The target is UPF0122 protein DBY22_03915, from Bacillota.

Target sequence: MENSRFTRSMLLDFYGELLTDKQRECFDLHYNEDLSLAEIAEQLGVSRQGVWDNIRRAETAMEDIEAKTGLLRRFEENRRELESLLTRLEALTGMTQGEAQDAARAAAEEVRAIIARG

Starting binder sequence: SKESKKRRKKIIKEVFDRIKEIVEEKMKNLDKKGKKEAKKAIKKIDKKKKILDDDDDDEEEIDEILDYLIYGLLRLLEEILD

Co-folded model of the target and the binder:
Amino acid sequence: MENSRFTRSMLLDFYGELLTDKQRECFDLHYNEDLSLAEIAEQLGVSRQGVWDNIRRAETAMEDIEAKTGLLRRFEENRRELESLLTRLEALTGMTQGEAQDAARAAAEEVRAIIARG
Amino acid sequence: SKESKKRRKKIIKEVFDRIKEIVEEKMKNLDKKGKKEAKKAIKKIDKKKKILDDDDDDEEEIDEILDYLIYGLLRLLEEILD
């Protein structure tokens, strides 16, 4: 069982800019929009084999990069840790007053800005 | 688009930086031949990153660098990490 694999949608969201426009389009239509290879081929005006080749190349590229680098895994782990910290800071804001509350609110705002940067 | 190109460059640089980090971590445990190959990989990474740092955004150059990453460097890493 390979439990560390990310969904294809997560890979596309993170690595999608590395794909060619055609690769990204074929991949998205197949896995996120549930179109068959024949439907994609008709929509894009290409052969069914061409659609499959684009999807296979996109999947292989994204999976190879992630398997060797773990960048998406690192990004997701960091994001989860920041979101947990934000939740704790927001709770602290609700449990405190005055200068302590102001400090917790300011820290939460800083964490929120970091998360927004991605 | 111009914004899309910037995002492409950013993610390519992050992947190169991570690969460089991995290579540097593994280099201490490689034999002399493996260290030589690792140094070549690092030099290639640094050179490609310099091209991406240029404000020239020739999309053909970016595509060539991406081809090197996907089809050259990842394969070489498999050999170094084994």

All structures and changes in binding described here are computed predictions, and none has been measured.

## Candidate 1: Arg8Ala

Arg8, in the binder's first helix, lies against target Glu17 and forms a hydrogen bond to its backbone. Replacing it with alanine makes predicted affinity fall sharply, and the starting design remains the running best.

The variant cannot be placed reliably on the target, so its contacts are unknown. Alanine has neither the reach of arginine nor a side-chain hydrogen-bond donor, and the swap probably removes an anchor at Glu17.

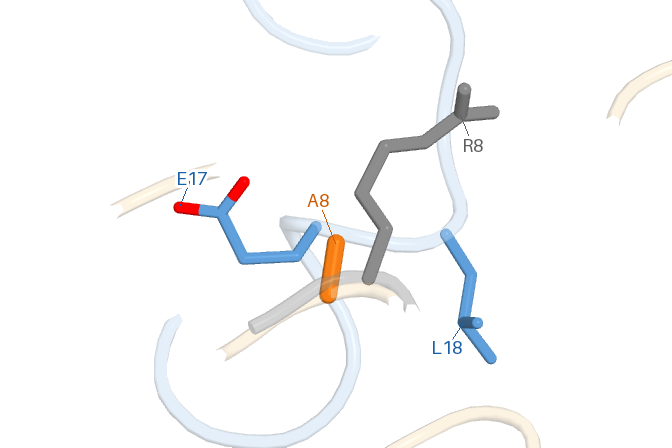
Arg8Ala overlaid on the earlier pose near target Glu17 and Leu18, with the old side chain in gray, the new one in orange and target residues in blue. Here and below, any dashes link polar atoms that lie close in one sampled model; the text goes by what most predictions agree on, which may be fewer bonds.

## Candidate 2: Glu21Trp

Farther along the first helix, binder Glu21 forms a salt bridge with target Arg74. With tryptophan in its place, predicted affinity falls a long way.

No dependable binding geometry emerges. An indole ring can stack against arginine, but it has no negative charge, and the loss of the charge pair is a likely cause. The added bulk may also contribute.

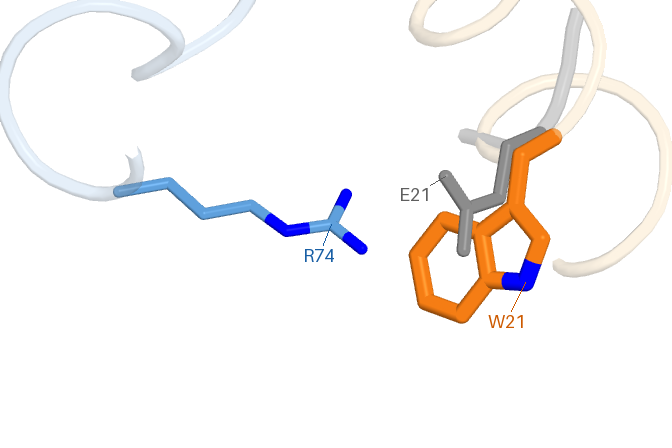
Glu21Trp shown with target Arg74.

## Candidate 3: Ile11Ala

Binder Ile11, also in the first helix, rests against the hydrophobic side chains of target Phe14 and Leu18. The swap to alanine brings a large fall in predicted affinity.

The position of the binder becomes uncertain. A methyl group covers much less surface than isoleucine does, so it presumably leaves a gap over a nonpolar patch that needs to be filled.

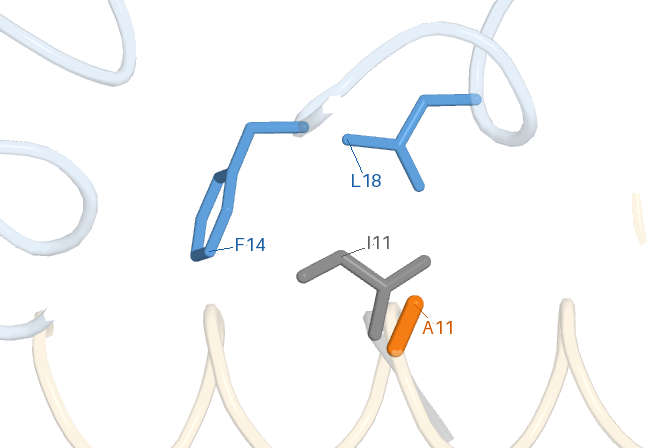
Ile11Ala superimposed on the earlier pose, with target Phe14 and Leu18.

## Candidate 4: Arg18Tyr

Arg18, in the binder's first helix, donates a hydrogen bond to the backbone of target Thr69 and lies along Thr69, Leu71 and Arg74, close to the like charge of the last. Predicted affinity falls steeply when it becomes tyrosine.

The modelled complex is too uncertain to give new contacts. Tyrosine removes the possible repulsion, but its rigid ring may be unable to follow the target surface and deliver a donor to the backbone as the flexible arginine does.

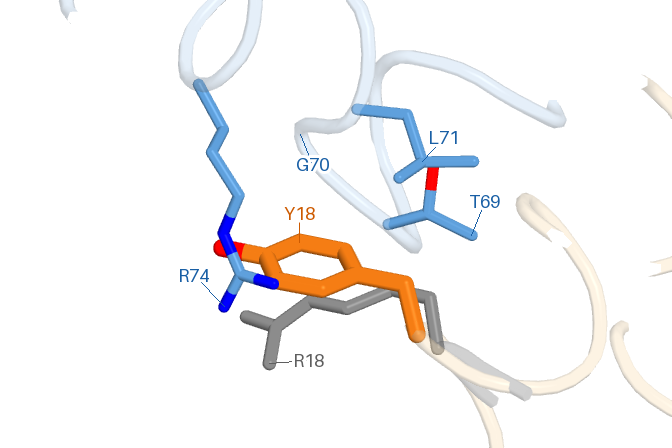
Arg18Tyr overlaid on the earlier pose, with target Thr69, Gly70, Leu71 and Arg74.

## Candidate 5: Leu66Thr

From the binder's third helix, Leu66 makes a hydrophobic contact with target Leu18. Threonine here causes a clear fall in predicted affinity, though a smaller one than the preceding swaps.

This candidate also lacks a reliable placement. Threonine is shorter, more polar and less favorable in a helix than leucine, and any of these properties could weaken the packing around target Leu18.

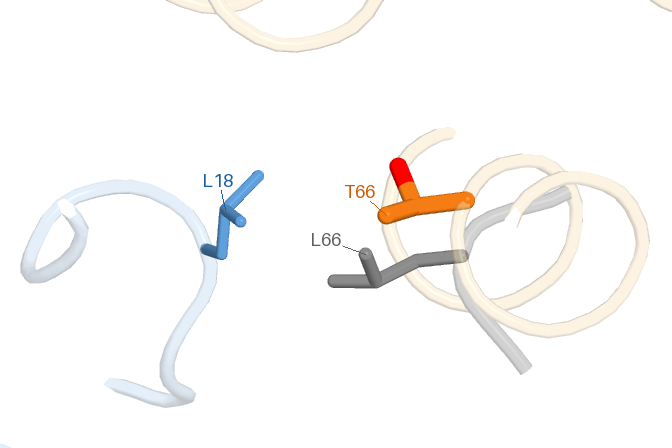
Leu66Thr superimposed on the earlier pose beside target Leu18.

## Candidate 6: Arg18His

This swap puts histidine in place of binder Arg18, which bonds to the backbone of target Thr69 and touches Leu71 and Arg74. Predicted affinity falls far below that of the running best.

The prediction does not settle on a binding arrangement. Histidine can donate a hydrogen bond, but it is much shorter than arginine. Taken with the tyrosine result, this suggests that a donor needs the right reach and geometry to be useful here.

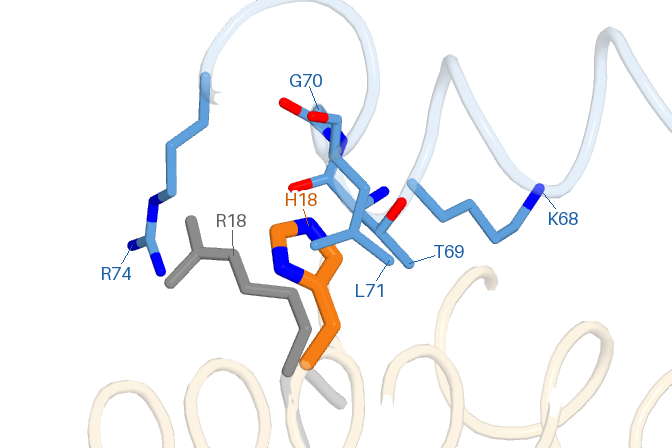
Arg18His overlaid on the earlier pose, with target Lys68, Thr69, Gly70, Leu71 and Arg74.

## Candidate 7: Arg8Tyr

Binder Arg8, which contacts target Glu17 and bonds to its backbone, is exchanged for tyrosine, a large residue with a hydroxyl group. The result is a steep fall in predicted affinity.

The docking is again unreliable. Since neither a small side chain nor a large aromatic one substitutes, size alone seems insufficient. The position probably depends on arginine's flexible, positively charged donor, which suits a backbone carbonyl beside an acidic side chain.

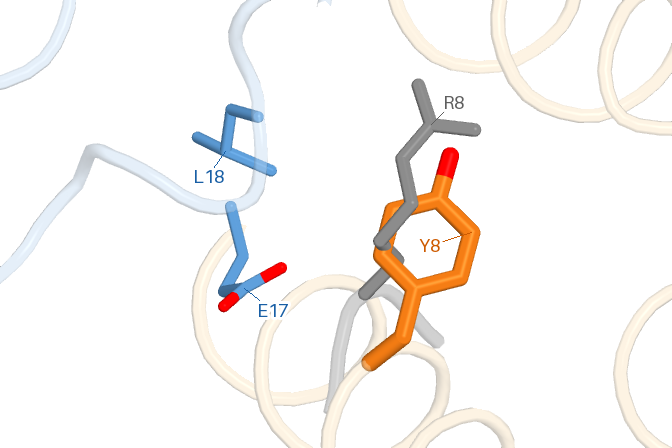
Arg8Tyr superimposed on the earlier pose near target Glu17 and Leu18.

## Candidate 8: Ser4Met

Ser4, near the start of the binder's first helix, only grazes target Glu17. When methionine replaces it, predicted affinity is essentially unchanged, and the swap is not carried forward.

Met4 makes no consistent contact with the target. Elsewhere, binder Leu69 gains a contact with target Ile65, while binder Arg18 stops resting against target Arg74. Position 4 appears to lie at the rim of the interface, where a longer nonpolar side chain finds little to cover.

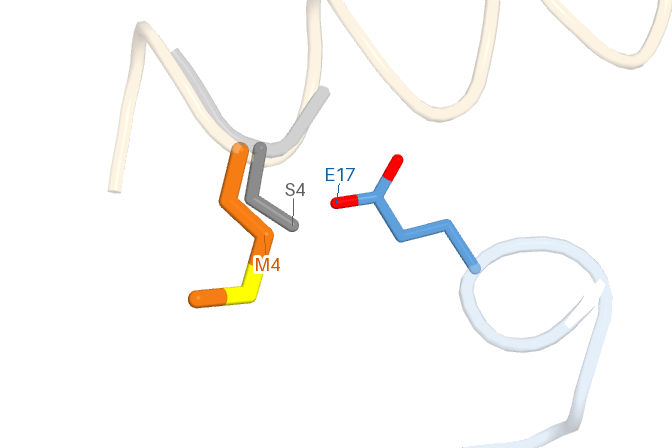
Ser4Met shown with target Glu17.

## Candidate 9: Glu21Asn

Asparagine now replaces binder Glu21, the salt-bridge partner of target Arg74. Predicted affinity falls heavily.

No trustworthy model of the complex results. Asparagine is polar but neutral, and shorter than glutamate. Because it fares as poorly as tryptophan, the missing carboxylate explains both outcomes more simply than excess bulk does.

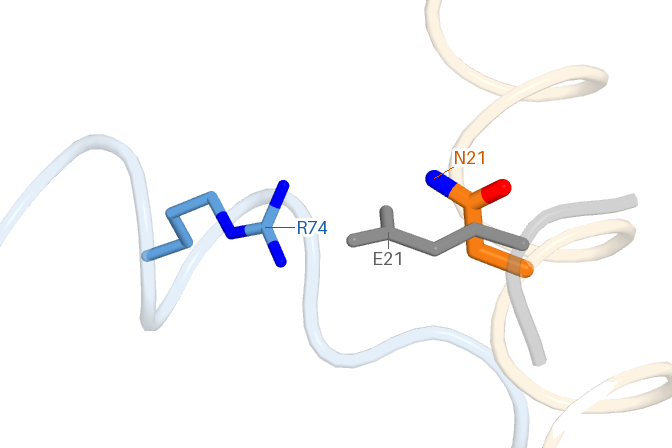
Asparagine from the Glu21Asn swap overlaid on the earlier pose near target Arg74.

## Candidate 10: Ile11Leu

Binder Ile11, in contact with target Phe14 and Leu18, is swapped for its isomer leucine. Predicted affinity rises, and this candidate becomes the running best.

Leu11 keeps both partners and also reaches target Tyr15. Binder Arg7 gains a salt bridge with target Glu17, while Arg18 loses its packing against target Arg74. Leucine branches farther from the backbone than isoleucine, which probably lets it fill the patch more fully. Together with the alanine result, this points to a need for both nonpolar volume and a matching shape.

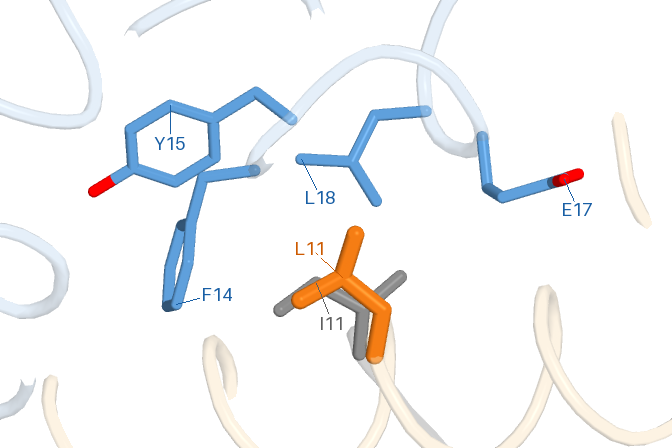
Ile11Leu shown with target Phe14, Tyr15, Glu17 and Leu18.

## Candidate 11: Arg8Tyr with Leu11 present

The tyrosine swap is repeated on the new running best, where binder Arg8 still touches target Glu17 and bonds to its backbone. Once more, predicted affinity falls by a wide margin.

The binder has no well-defined position on the target. The Arg7 salt bridge in the running best evidently does not make Arg8 dispensable, which suggests that the backbone hydrogen bond does a separate job from charge pairing with Glu17.

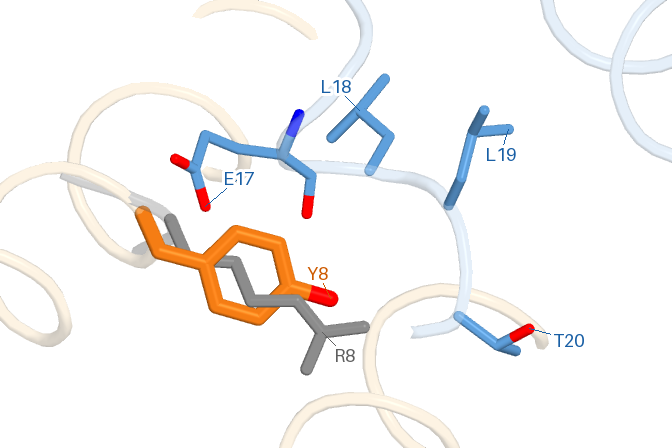
Arg8Tyr overlaid on the earlier pose, with target Glu17, Leu18, Leu19 and Thr20.

## Candidate 12: Glu21Ile

Binder Glu21, still paired with target Arg74, is changed to the nonpolar isoleucine. A large fall in predicted affinity follows.

Ile21 has no lasting contact with the target, and although binder Arg18 again lies against Arg74, this does not compensate. Aromatic, polar and aliphatic replacements have all fared badly, so the negative charge is probably what matters. It may also ease the repulsion between binder Arg18 and target Arg74.

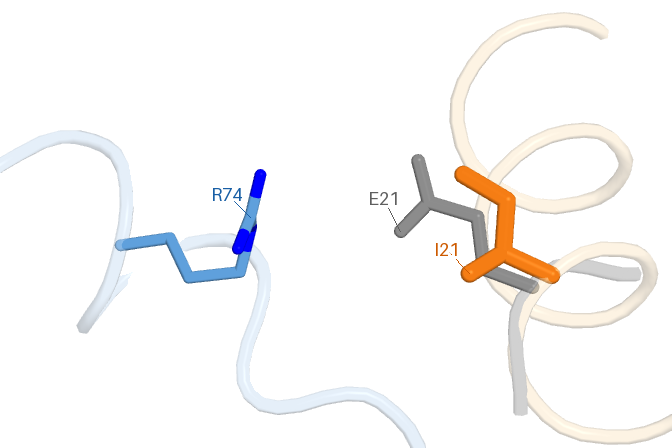
Glu21Ile shown with target Arg74.

## Candidate 13: Arg18Glu

In the running best, binder Arg18 bonds to the backbone of target Thr69, touches Thr69 and Leu71, and sits near the positive charge of Arg74. Reversing its charge with glutamate makes predicted affinity fall sharply.

The resulting complex is too uncertain to interpret. Glutamate could in principle attract Arg74, but its carboxylate cannot donate a hydrogen bond to a backbone carbonyl. As with tyrosine and histidine, arginine's bond and long contact surface seem to be worth more than relief from the like charge.

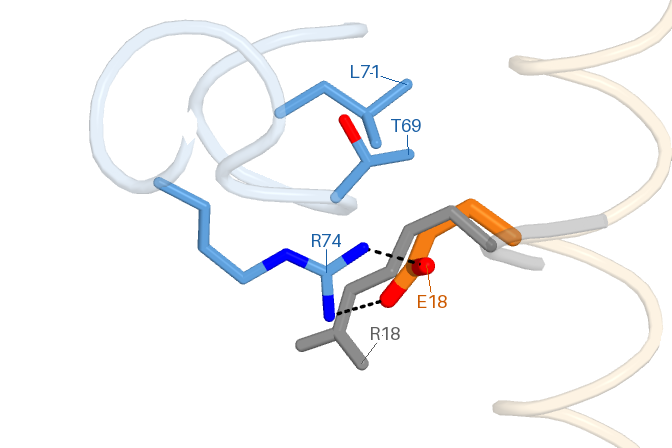
Arg18Glu shown with target Thr69, Leu71 and Arg74.

## Candidate 14: Ile70Phe

Ile70, in the binder's third helix, makes only glancing contact with target Ala61 and Ile65. With phenylalanine at this position, predicted affinity rises, and the swap joins Leu11 in the running best.

Phe70 sits against target Leu18, Ala61 and Ile65. Binder Leu81 also gains a contact with target Lys68, while binder Ile12 loses its contact with Leu18. The larger ring probably fills hydrophobic space that isoleucine left open, helped by the room that the small Ala61 provides.

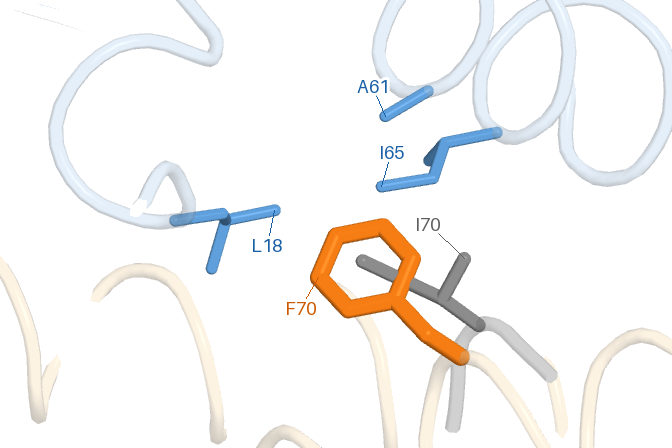
Ile70Phe shown with target Leu18, Ala61 and Ile65.

## Candidate 15: Glu78Asp

Binder Glu78, late in the third helix, lies against target Lys68. Shortening it to aspartate leaves predicted affinity about level, so glutamate is retained.

Asp78 forms a salt bridge with Lys68, but it also comes close to the negative charge of target Asp64. The attraction and repulsion may roughly cancel, which shows why a new salt bridge has to be judged along with the charges around it.

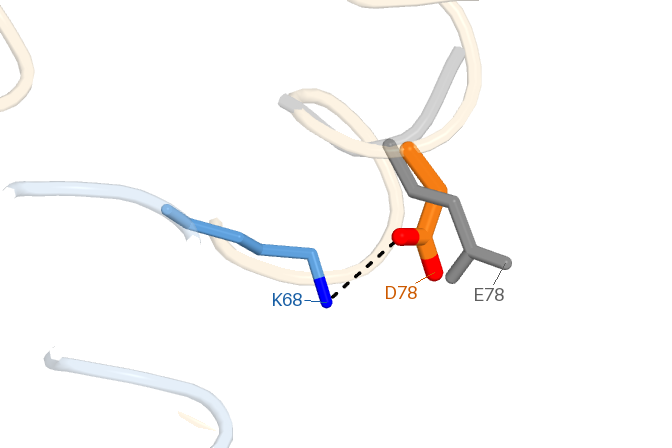
Glu78Asp shown with target Lys68.

## Candidate 16: Lys48Tyr

Lys48 lies in the binder's second helix and has no persistent contact with the target. On its replacement by tyrosine, predicted affinity falls.

Tyr48 does not engage the target either, yet binder Arg8 loses its hydrogen bond to the backbone of target Glu17. That loss fits the sensitivity already seen at Arg8, although the contacts do not explain how a swap away from the interface brings it about.

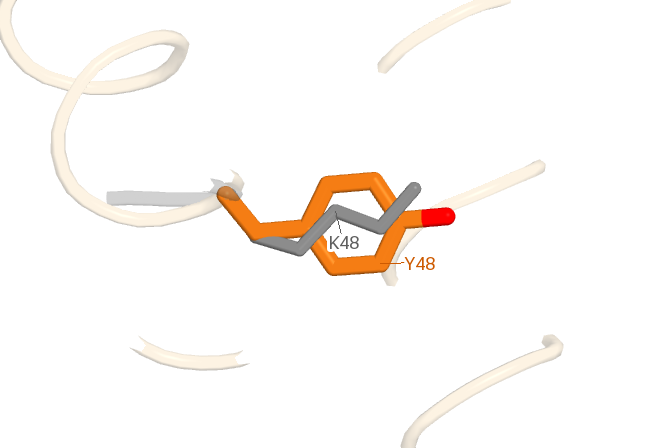
Lys48Tyr, with no target residue near enough to be drawn.

## Candidate 17: Glu14Ile

Glu14, in the binder's first helix, just brushes target Leu71. The swap to isoleucine produces a rise in predicted affinity and is carried forward with Leu11 and Phe70.

Ile14 now makes a definite contact with Leu71. A carboxylate is a poor partner for a leucine side chain, whereas isoleucine can shield it from water. The gain probably comes from extending the hydrophobic interface along the first helix.

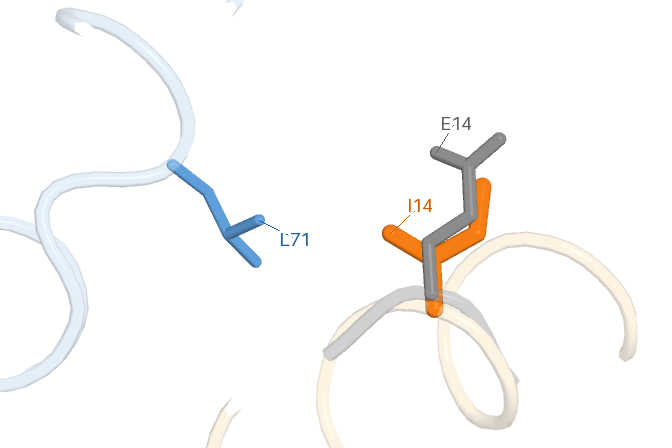
Glu14Ile shown with target Leu71.

## Candidate 18: Leu69Tyr

Binder Leu69, in the third helix, is in marginal contact with target Leu18. Tyrosine in its place makes predicted affinity fall far, and the running best stands.

Tyr69 finds no stable partner on the target. Binder Ile12 regains its contact with target Leu18 and binder Glu78 forms a salt bridge with target Lys68, so the contacts do not account for the fall. One possibility is that the larger ring disturbs the packing of the binder's own helices.

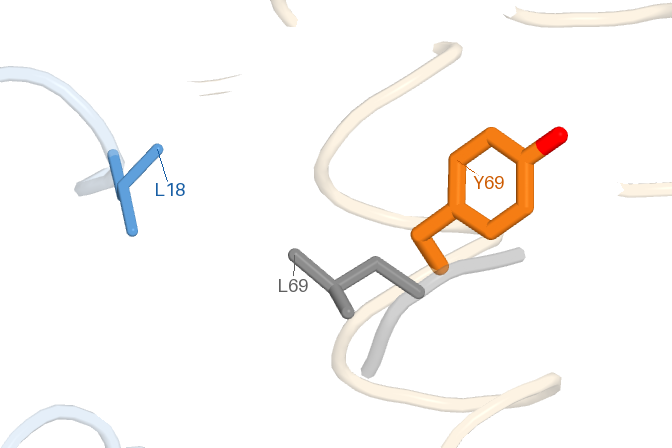
Leu69Tyr shown with target Leu18.

## The final design and what the target favors

The best design overall is candidate 17, which carries Ile11Leu/Glu14Ile/Ile70Phe. Its predicted affinity is far above that of the starting design, and its interface is modelled with confidence.

Final binder sequence: SKESKKRRKKLIKIVFDRIKEIVEEKMKNLDKKGKKEAKKAIKKIDKKKKILDDDDDDEEEIDEILDYLFYGLLRLLEEILD

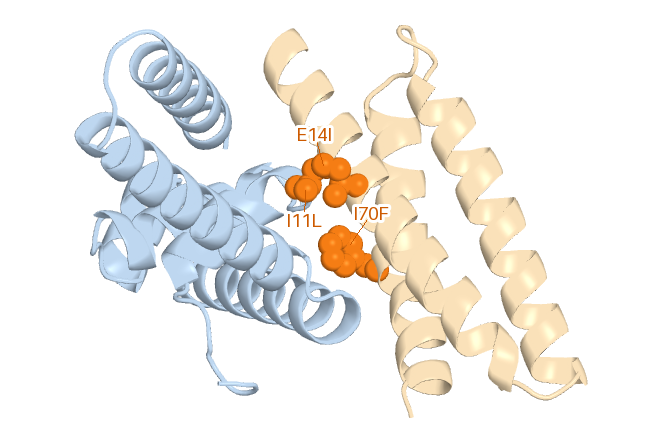
The whole final complex, with the target in pale blue, the binder in pale orange and the side chains that differ from the start as orange spheres.

The predictions favor a hydrophobic center supplied by the binder's first and third helices. Leucine at position 11 covers target Phe14, Tyr15 and Leu18, while Ile14 and Val15 meet target Leu71. From the third helix, Leu66 contacts target Leu18, and phenylalanine at position 70 spans Leu18, Ala61 and Ile65. Binder Leu74 continues this surface over target Ile65 and Lys68, and Leu77, Glu78 and Leu81 also lie against Lys68.

Around this center, the predictions favor specific polar anchors. Arginine at position 8 bonds to the backbone of target Glu17 and Leu19, supported by Ser4 and Arg7 at Glu17. Arginine at position 18 bonds to the backbone of target Thr69, and glutamate at position 21 pairs with target Arg74. None of the replacements tried at positions 8, 18 and 21 is tolerated.

The changes to avoid, on these predictions, are removing those anchors, shrinking the nonpolar side chains at binder positions 11 and 66, and placing tyrosine at 48 or 69. Methionine at 4 and aspartate at 78 offer no clear benefit. The predicted gains come from nonpolar side chains that fit more closely against hydrophobic target surface already within reach.